Binder design against a branched-chain-amino-acid transaminase

An aspartate stands out at this site, carrying its negative charge in a loop between two leucines. Beside that loop runs a helix that presents a proline, an isoleucine and several polar side chains. The target is a branched-chain-amino-acid transaminase from Prolixibacteraceae, possibly just one domain of it, and the binder is a 64-residue minibinder.

Target sequence: MIGFDNGSYRNLSEISIPITSLSINRGYGAFEFLEVINGKPFYGDRHVKRLLNSMNLLHLKTGFNDQLKEVLAALIAKNNLQNAFIKLFVLPHTAASHGWYEGALYAFPTTMPTYAESLYTHGARLVTKQYERFLPEAKSTNYLSGQFWMDACSDERVMDILFHDGQTVQETSRGNVFVVKDGQVITPADRVLKGITRDLVLELLEQLDLPAQERSIELSEFADVDEIFLTSTTKLVVPITTIDDWTVGDGTPGPITQQVMTQFELLRRQANER

Starting binder sequence: MLRLFRRRNRKIVKAYWKKYKNGIAVSVLEFSNGDYKVSIFDWRDGKLTAETFLITKEGIEKLL

Predicted structure:
Amino acid sequence: MIGFDNGSYRNLSEISIPITSLSINRGYGAFEFLEVINGKPFYGDRHVKRLLNSMNLLHLKTGFNDQLKEVLAALIAKNNLQNAFIKLFVLPHTAASHGWYEGALYAFPTTMPTYAESLYTHGARLVTKQYERFLPEAKSTNYLSGQFWMDACSDERVMDILFHDGQTVQETSRGNVFVVKDGQVITPADRVLKGITRDLVLELLEQLDLPAQERSIELSEFADVDEIFLTSTTKLVVPITTIDDWTVGDGTPGPITQQVMTQFELLRRQANER
Amino acid sequence: MLRLFRRRNRKIVKAYWKKYKNGIAVSVLEFSNGDYKVSIFDWRDGKLTAETFLITKEGIEKLL
Repeated sequence: MIGFDNGSYRNLSEISIPITSLSINRGYGAFEFLEVINGKPFYGDRHVKRLLNSMNLLHLKTGFNDQLKEVLAALIAKNNLQNAFIKLFVLPHTAASHGWYEGALYAFPTTMPTYAESLYTHGARLVTKQYERFLPEAKSTNYLSGQFWMDACSDERVMDILFHDGQTVQETSRGNVFVVKDGQVITPADRVLKGITRDLVLELLEQLDLPAQERSIELSEFADVDEIFLTSTTKLVVPITTIDDWTVGDGTPGPITQQVMTQFELLRRQANER
Repeated sequence: MLRLFRRRNRKIVKAYWKKYKNGIAVSVLEFSNGDYKVSIFDWRDGKLTAETFLITKEGIEKLL
């Protein structure tokens, strides 16, 4: 497999990061993760824009800002990708002036695990933790907390860790959350990473004439909703039927969740056709 | 104009979802203003297609 190594295309086995890098020593970095469908990036422009925004928030810059789409196209061609995922990293390379770092750009194709069908037909579980990511609007490389708590779960139904600040619900470790309450679809707006899947679902809801409210969700309100679903690039749209030990609704995927799941499946199947 | 007003001043009061063994699924949303939205999903022939209809007191309109 061929990756992009800060200006050069080479075998992944030849790509390395210095052990003294801030990416290793301080967990300092930005990244992106996107799907290739039918040989083209799925909403690649949005992923590129979000990477640039994350870099700006984290005070990272690279000489390749105007070449990100070109790098994606080259990786697809050089690896003959039809259906795959691409990961991009911007990691501190050299000190910069005025509190910024010059970042090295790495990009490479990857595979993702599949998830059991039962998680989509019967629903998945979230485990809650009182936690908030530093600078949550940036897609930083700081994912230790979510990984640590996921690894502590023995229940295979646990899909993700849901973060809250003790009063309001924010996001999961790798995704965004939506609730349905009293006929309204609601998703948190502040202090979250605005996922590409999240935003596509908001647009689908608008097209369905079911616009969502982007507002805070109190923890007490969250415990008394009709439906919950999770969105992420890898998990797509996942019904959530259990929070910790609490049953959501009747314990099955709700009808609005099923509609959104199916409309998003249609969007992906039509992606990059023609 | 009336369509925009109906959209902004309504919420879902009932929702129905059924996926049939033949590869068809139906979604029905009932709104507080008396409108219905019906979506029909079709997985037959190895493709997924969808049609969405808005049903109002004025008639039936295809949306998607």

Every structure and every effect on binding described here is predicted by computation, not measured.

The starting binder meets the target's Asp209 with Arg7 and Arg10, and its Leu210 with Ile12, Leu29 and Phe31. The binder's strands and adjoining loops lie along the target helix from Pro255 to Arg269. Each design makes one mutation in the best design so far and is compared with it. Residues numbered up to 64 belong to the binder, and all higher numbers to the target.

Design 1. S39L is predicted to be very harmful. Ser39, on the binder's third strand, forms a hydrogen bond with the target's Gln259. Leucine is larger and has no hydroxyl, and with it the binder has no dependable placement on the target. Either the lost bond or the added bulk could be responsible, and the starting design remains the best so far.

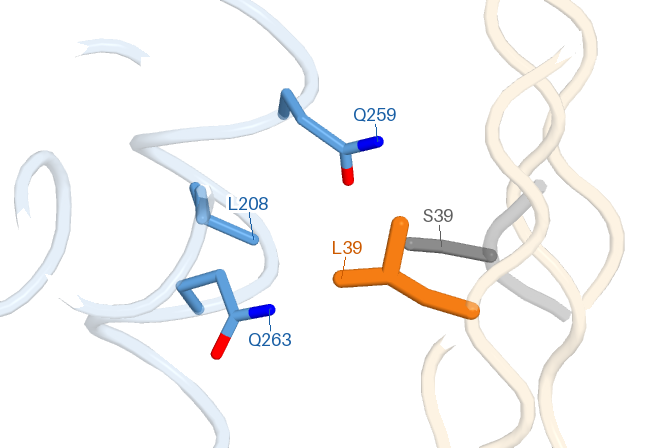
S39L is shown near Leu208, Gln259 and Gln263, with the old side chain gray, the new one orange and the target's residues blue. The close-ups each come from a single predicted structure, whose polar contacts are dashed; a bond that most other predictions lack is treated as absent in the text.

Design 2. S39T brings a large predicted loss. Threonine keeps a hydroxyl that could in principle reach Gln259, yet the position of the binder is again uncertain. Taken with leucine, this suggests that the spot has room only for a small side chain, so that even an extra methyl group is costly. Serine stays.

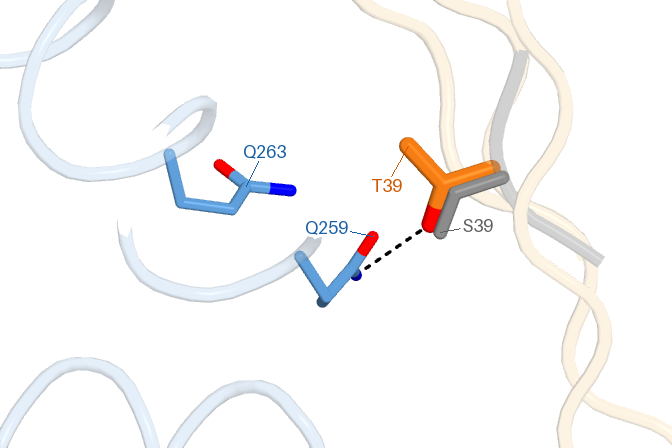
S39T is shown with the target's Gln259 and Gln263.

Design 3. With T49V, predicted affinity decreases sharply. Thr49, on the fourth strand, only grazes the target's Leu266, and valine has almost the same shape, with a methyl in place of the hydroxyl. Even so, no reliable complex emerges. So faint a contact does not explain the result, and the mutation is dropped.

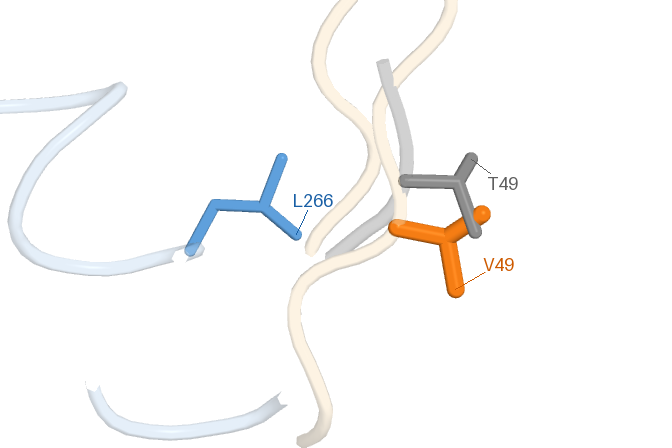
T49V is shown with the target's Leu266.

Design 4. W43H is expected to reduce affinity greatly. From a binder loop, Trp43 rests against the target's Thr262 and hydrogen-bonds to Glu265. Histidine can also donate a hydrogen bond, but its ring is smaller and more polar, and the variant cannot be placed with confidence. The reach and broad surface of tryptophan probably matter here, and it is retained.

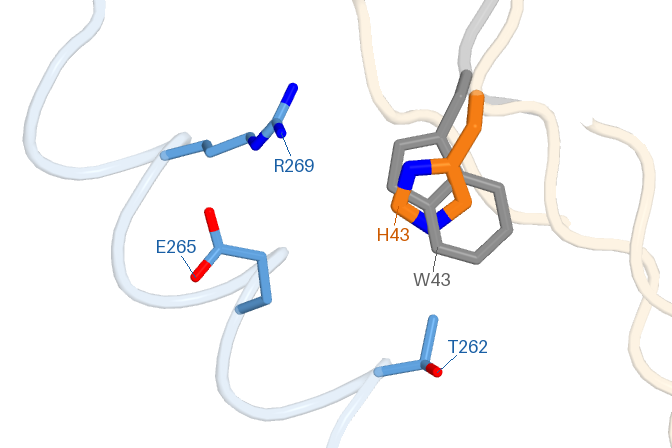
W43H is shown with the target's Thr262, Glu265 and Arg269.

Design 5. Under W17T, the modelled interface deteriorates badly. Trp17, on the first strand, lies across the target's Pro255, Gln258, Gln259 and Thr262. A flat aromatic ring can cover both a proline and the carbon portions of polar side chains. Threonine is presumably too short to span this patch, and the binding geometry becomes uncertain. Trp17 stays.

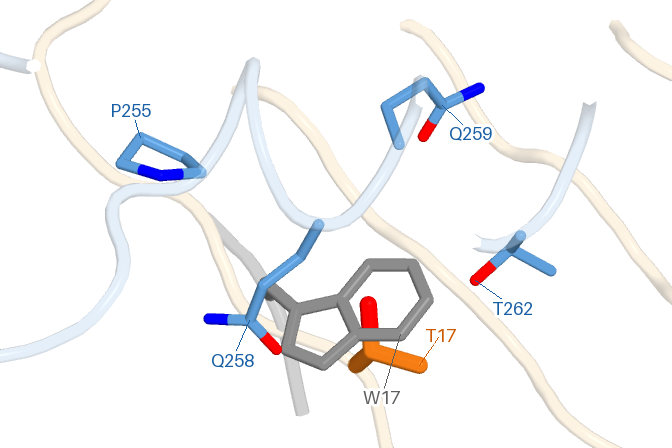
W17T is shown with the target's Pro255, Gln258, Gln259 and Thr262.

Design 6. A15V is predicted to be strongly harmful. Ala15, also on the first strand, sets its methyl group against the target's Pro255. The valine variant yields no trustworthy arrangement of the two proteins. A plausible reading is that the strand already sits close to the proline and a branched side chain pushes it away, so alanine is kept.

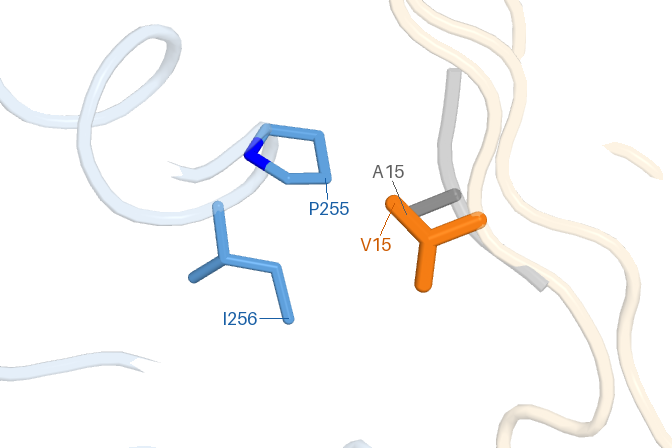
A15V is shown with the target's Pro255 and Ile256.

Design 7. For R7Q, the predicted loss is large. Arg7, in the binder's first helix, leans on the target's Asp209 and forms a salt bridge with it. Glutamine is polar but shorter and uncharged, and the binder no longer has a well-defined position. The aspartate appears to need a positive partner here, and arginine remains.

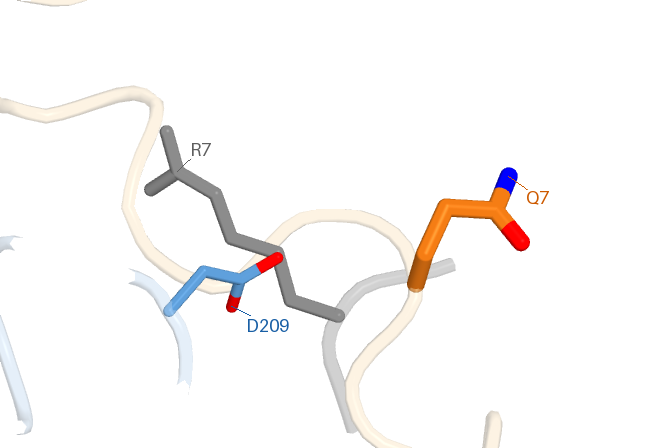
R7Q is shown with the target's Asp209.

Design 8. L48V is expected to reduce affinity, though less severely than the mutations above. Leu48, in a binder loop, packs against the target's Glu265, Leu266 and Arg269, and valine touches the same residues. The contacts therefore give no clear cause, although a shorter side chain may fill the space less snugly. The starting design is still the best so far.

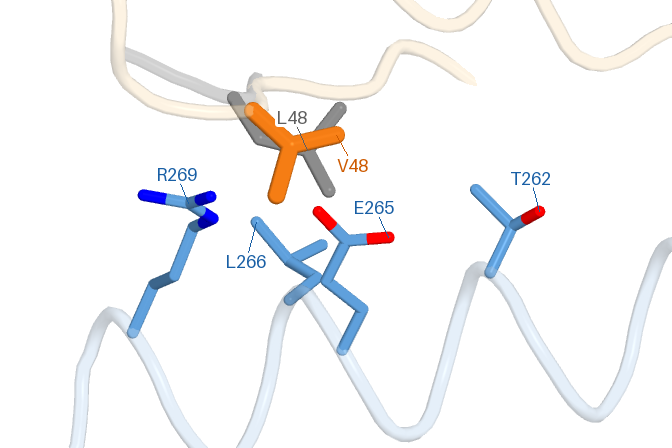
L48V is shown with the target's Thr262, Glu265, Leu266 and Arg269.

Design 9. Predicted affinity decreases steeply with F41V. Phe41, on the third strand, covers the target's Gln259, Thr262 and Gln263. Valine is hydrophobic too, but offers much less surface, and its complex is too uncertain to interpret. The likely lesson is that hydrophobicity without size is not enough on this part of the helix, and phenylalanine stays.

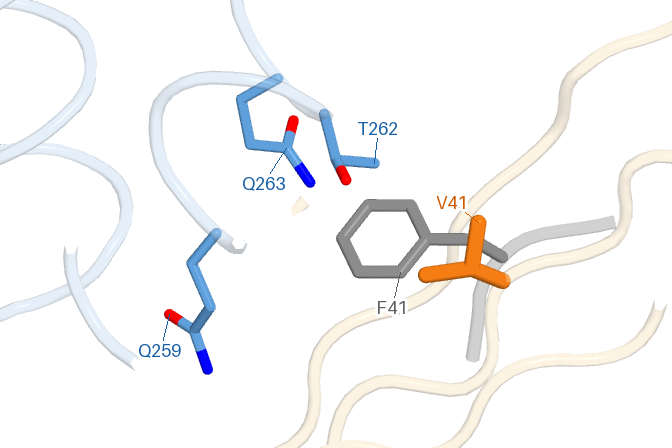
F41V is shown with the target's Gln259, Thr262 and Gln263.

Design 10. W17D gives a large predicted loss. It trades the ring lying over the target's Pro255, Gln258, Gln259 and Thr262 for a short, charged side chain, and no convincing placement results. Burying a charge could add to the cost, but neutral threonine also fares badly, so the missing ring is the simpler explanation. The mutation is discarded.

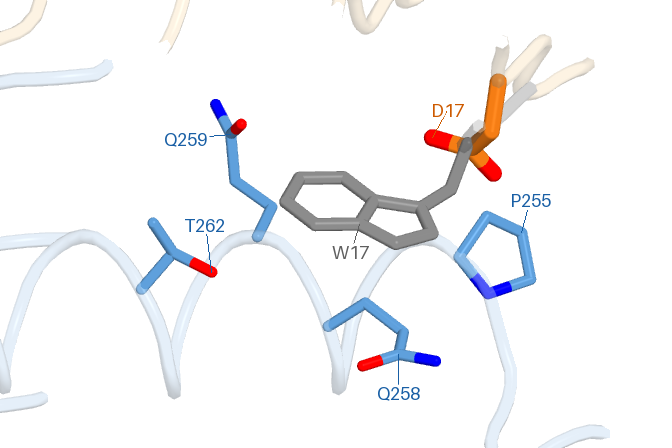
W17D, laid onto the earlier design's pose, is shown with the target's Pro255, Gln258, Gln259 and Thr262.

Design 11. With K11Y, the modelled interface deteriorates greatly. Lys11, in a binder loop, brushes the target's Asp182, Gly183 and Gln184, whereas tyrosine packs against Gly183. That closer contact does not account for the decline. Lysine may supply a useful attraction to nearby Asp182 or suit the exposed loop better, and it is kept.

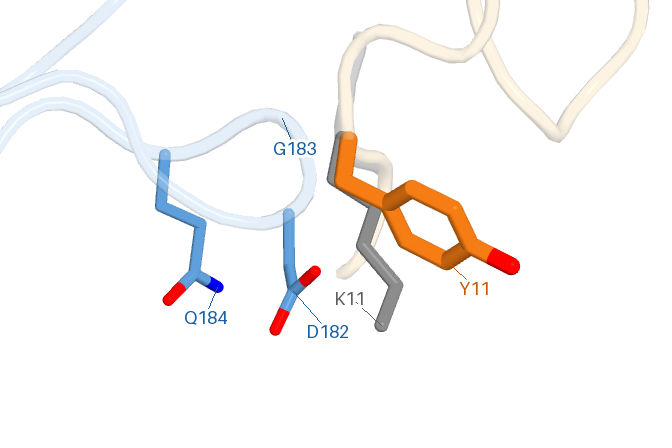
K11Y is shown with the target's Asp182, Gly183 and Gln184.

Design 12. A50G is predicted to be helpful. On the fourth strand, alanine and glycine alike make only glancing contact with the target's Leu266, and the differences appear elsewhere. The binder's Leu29 now packs against Ile256, Lys37 hydrogen-bonds to the backbone of Asp209, and Thr52 meets Leu208. Removing the methyl group may let the sheet settle more closely onto the target. This becomes the best design so far.

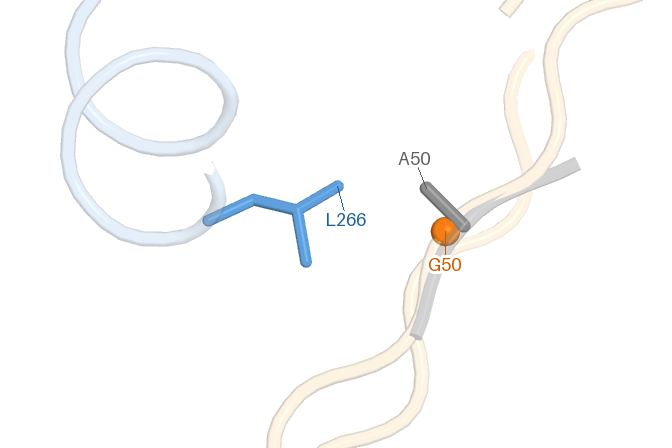
A50G is shown with the target's Leu266.

Design 13. Adding L29I to the Gly50 design gives a predicted gain. On the second strand, isoleucine packs against the target's Leu210 and Ile256, just as leucine does. Elsewhere, the binder's Leu63 gains contact with Leu208, while Lys37 loses its bond to the Asp209 backbone. Isoleucine branches close to the backbone and tends to suit strands, so it may steady the sheet or fit this hydrophobic patch better. Both mutations are carried forward.

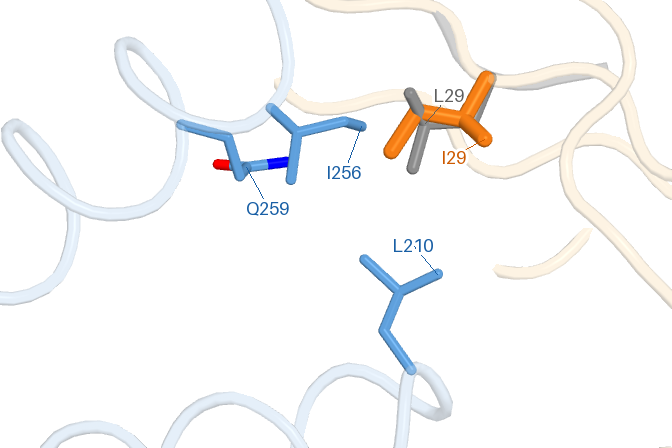
L29I is shown with the target's Leu210, Ile256 and Gln259.

Design 14. K37V is expected to enhance affinity. Lys37, on the third strand, hydrogen-bonds to the backbone of the target's Leu208 and packs along Leu208, Asp209 and Leu210. Valine only skims Leu208 and Asp209, but other binder residues engage. Arg6 forms a salt bridge with Asp209, Arg7 packs against Pro211, and the backbone of Arg10 hydrogen-bonds to Gln184. The shorter side chain may let the arginine-rich segment approach more closely. Val37 joins Gly50 and Ile29 in the best design so far.

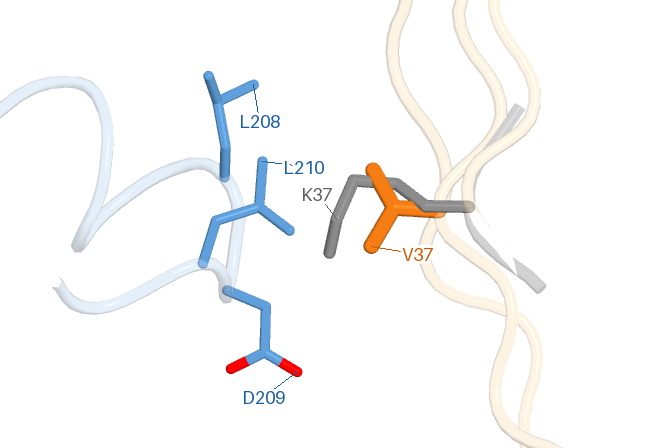
K37V is shown with the target's Leu208, Asp209 and Leu210.

Design 15. G50L is predicted to be highly harmful. Gly50 makes only slight contact with the target's Leu266, and putting leucine there leaves the binder without a reliable placement. Glycine outperforms both alanine and leucine, which suggests that a side chain at this position gets in the way. Glycine is retained.

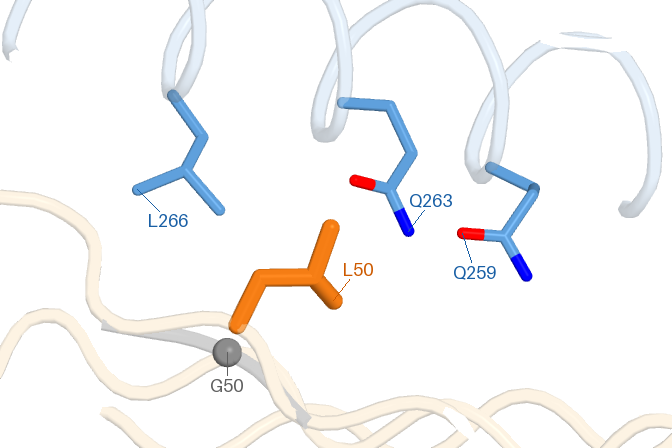
G50L, laid onto the earlier design's pose, is shown with the target's Gln259, Gln263 and Leu266.

The best design overall is design 14, which carries L29I/K37V/A50G. Its predicted affinity is far above that of the starting binder, and its interface is modelled with confidence.

Final binder sequence: MLRLFRRRNRKIVKAYWKKYKNGIAVSVIEFSNGDYVVSIFDWRDGKLTGETFLITKEGIEKLL

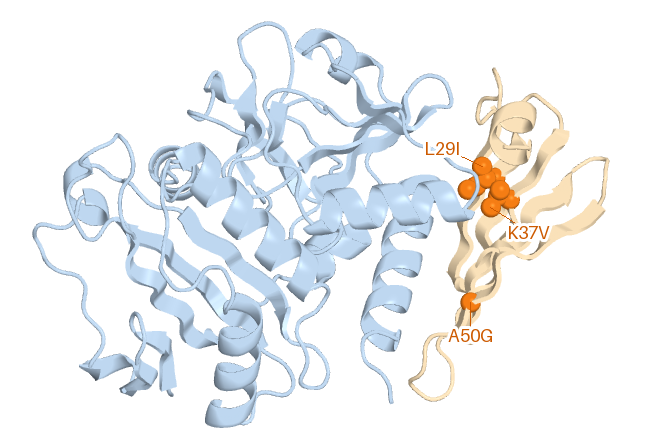
The whole final complex is shown with the target pale blue, the binder pale orange and the side chains that differ from the start as orange spheres.

Against this target, the predictions favor positive charge around Asp209, supplied by the binder's Arg7 together with Arg6 and Arg10. Next to it, the target's Leu210 and Ile256 take hydrophobic side chains, with isoleucine preferred to leucine at binder position 29. Along the target helix, the predictions favor broad aromatic rings at binder positions 17, 41 and 43, and leucine over valine at 48.

Between these large residues, the modelled interface does best with small ones: alanine at binder position 15 against Pro255, serine at 39 against Gln259, and glycine at 50 near Leu266. Valine is favored over lysine at 37, despite making less direct contact. The changes to avoid, by these predictions, are shrinking the aromatics, enlarging the small residues, neutralizing Arg7, and replacing the peripheral Lys11 with tyrosine or Thr49 with valine.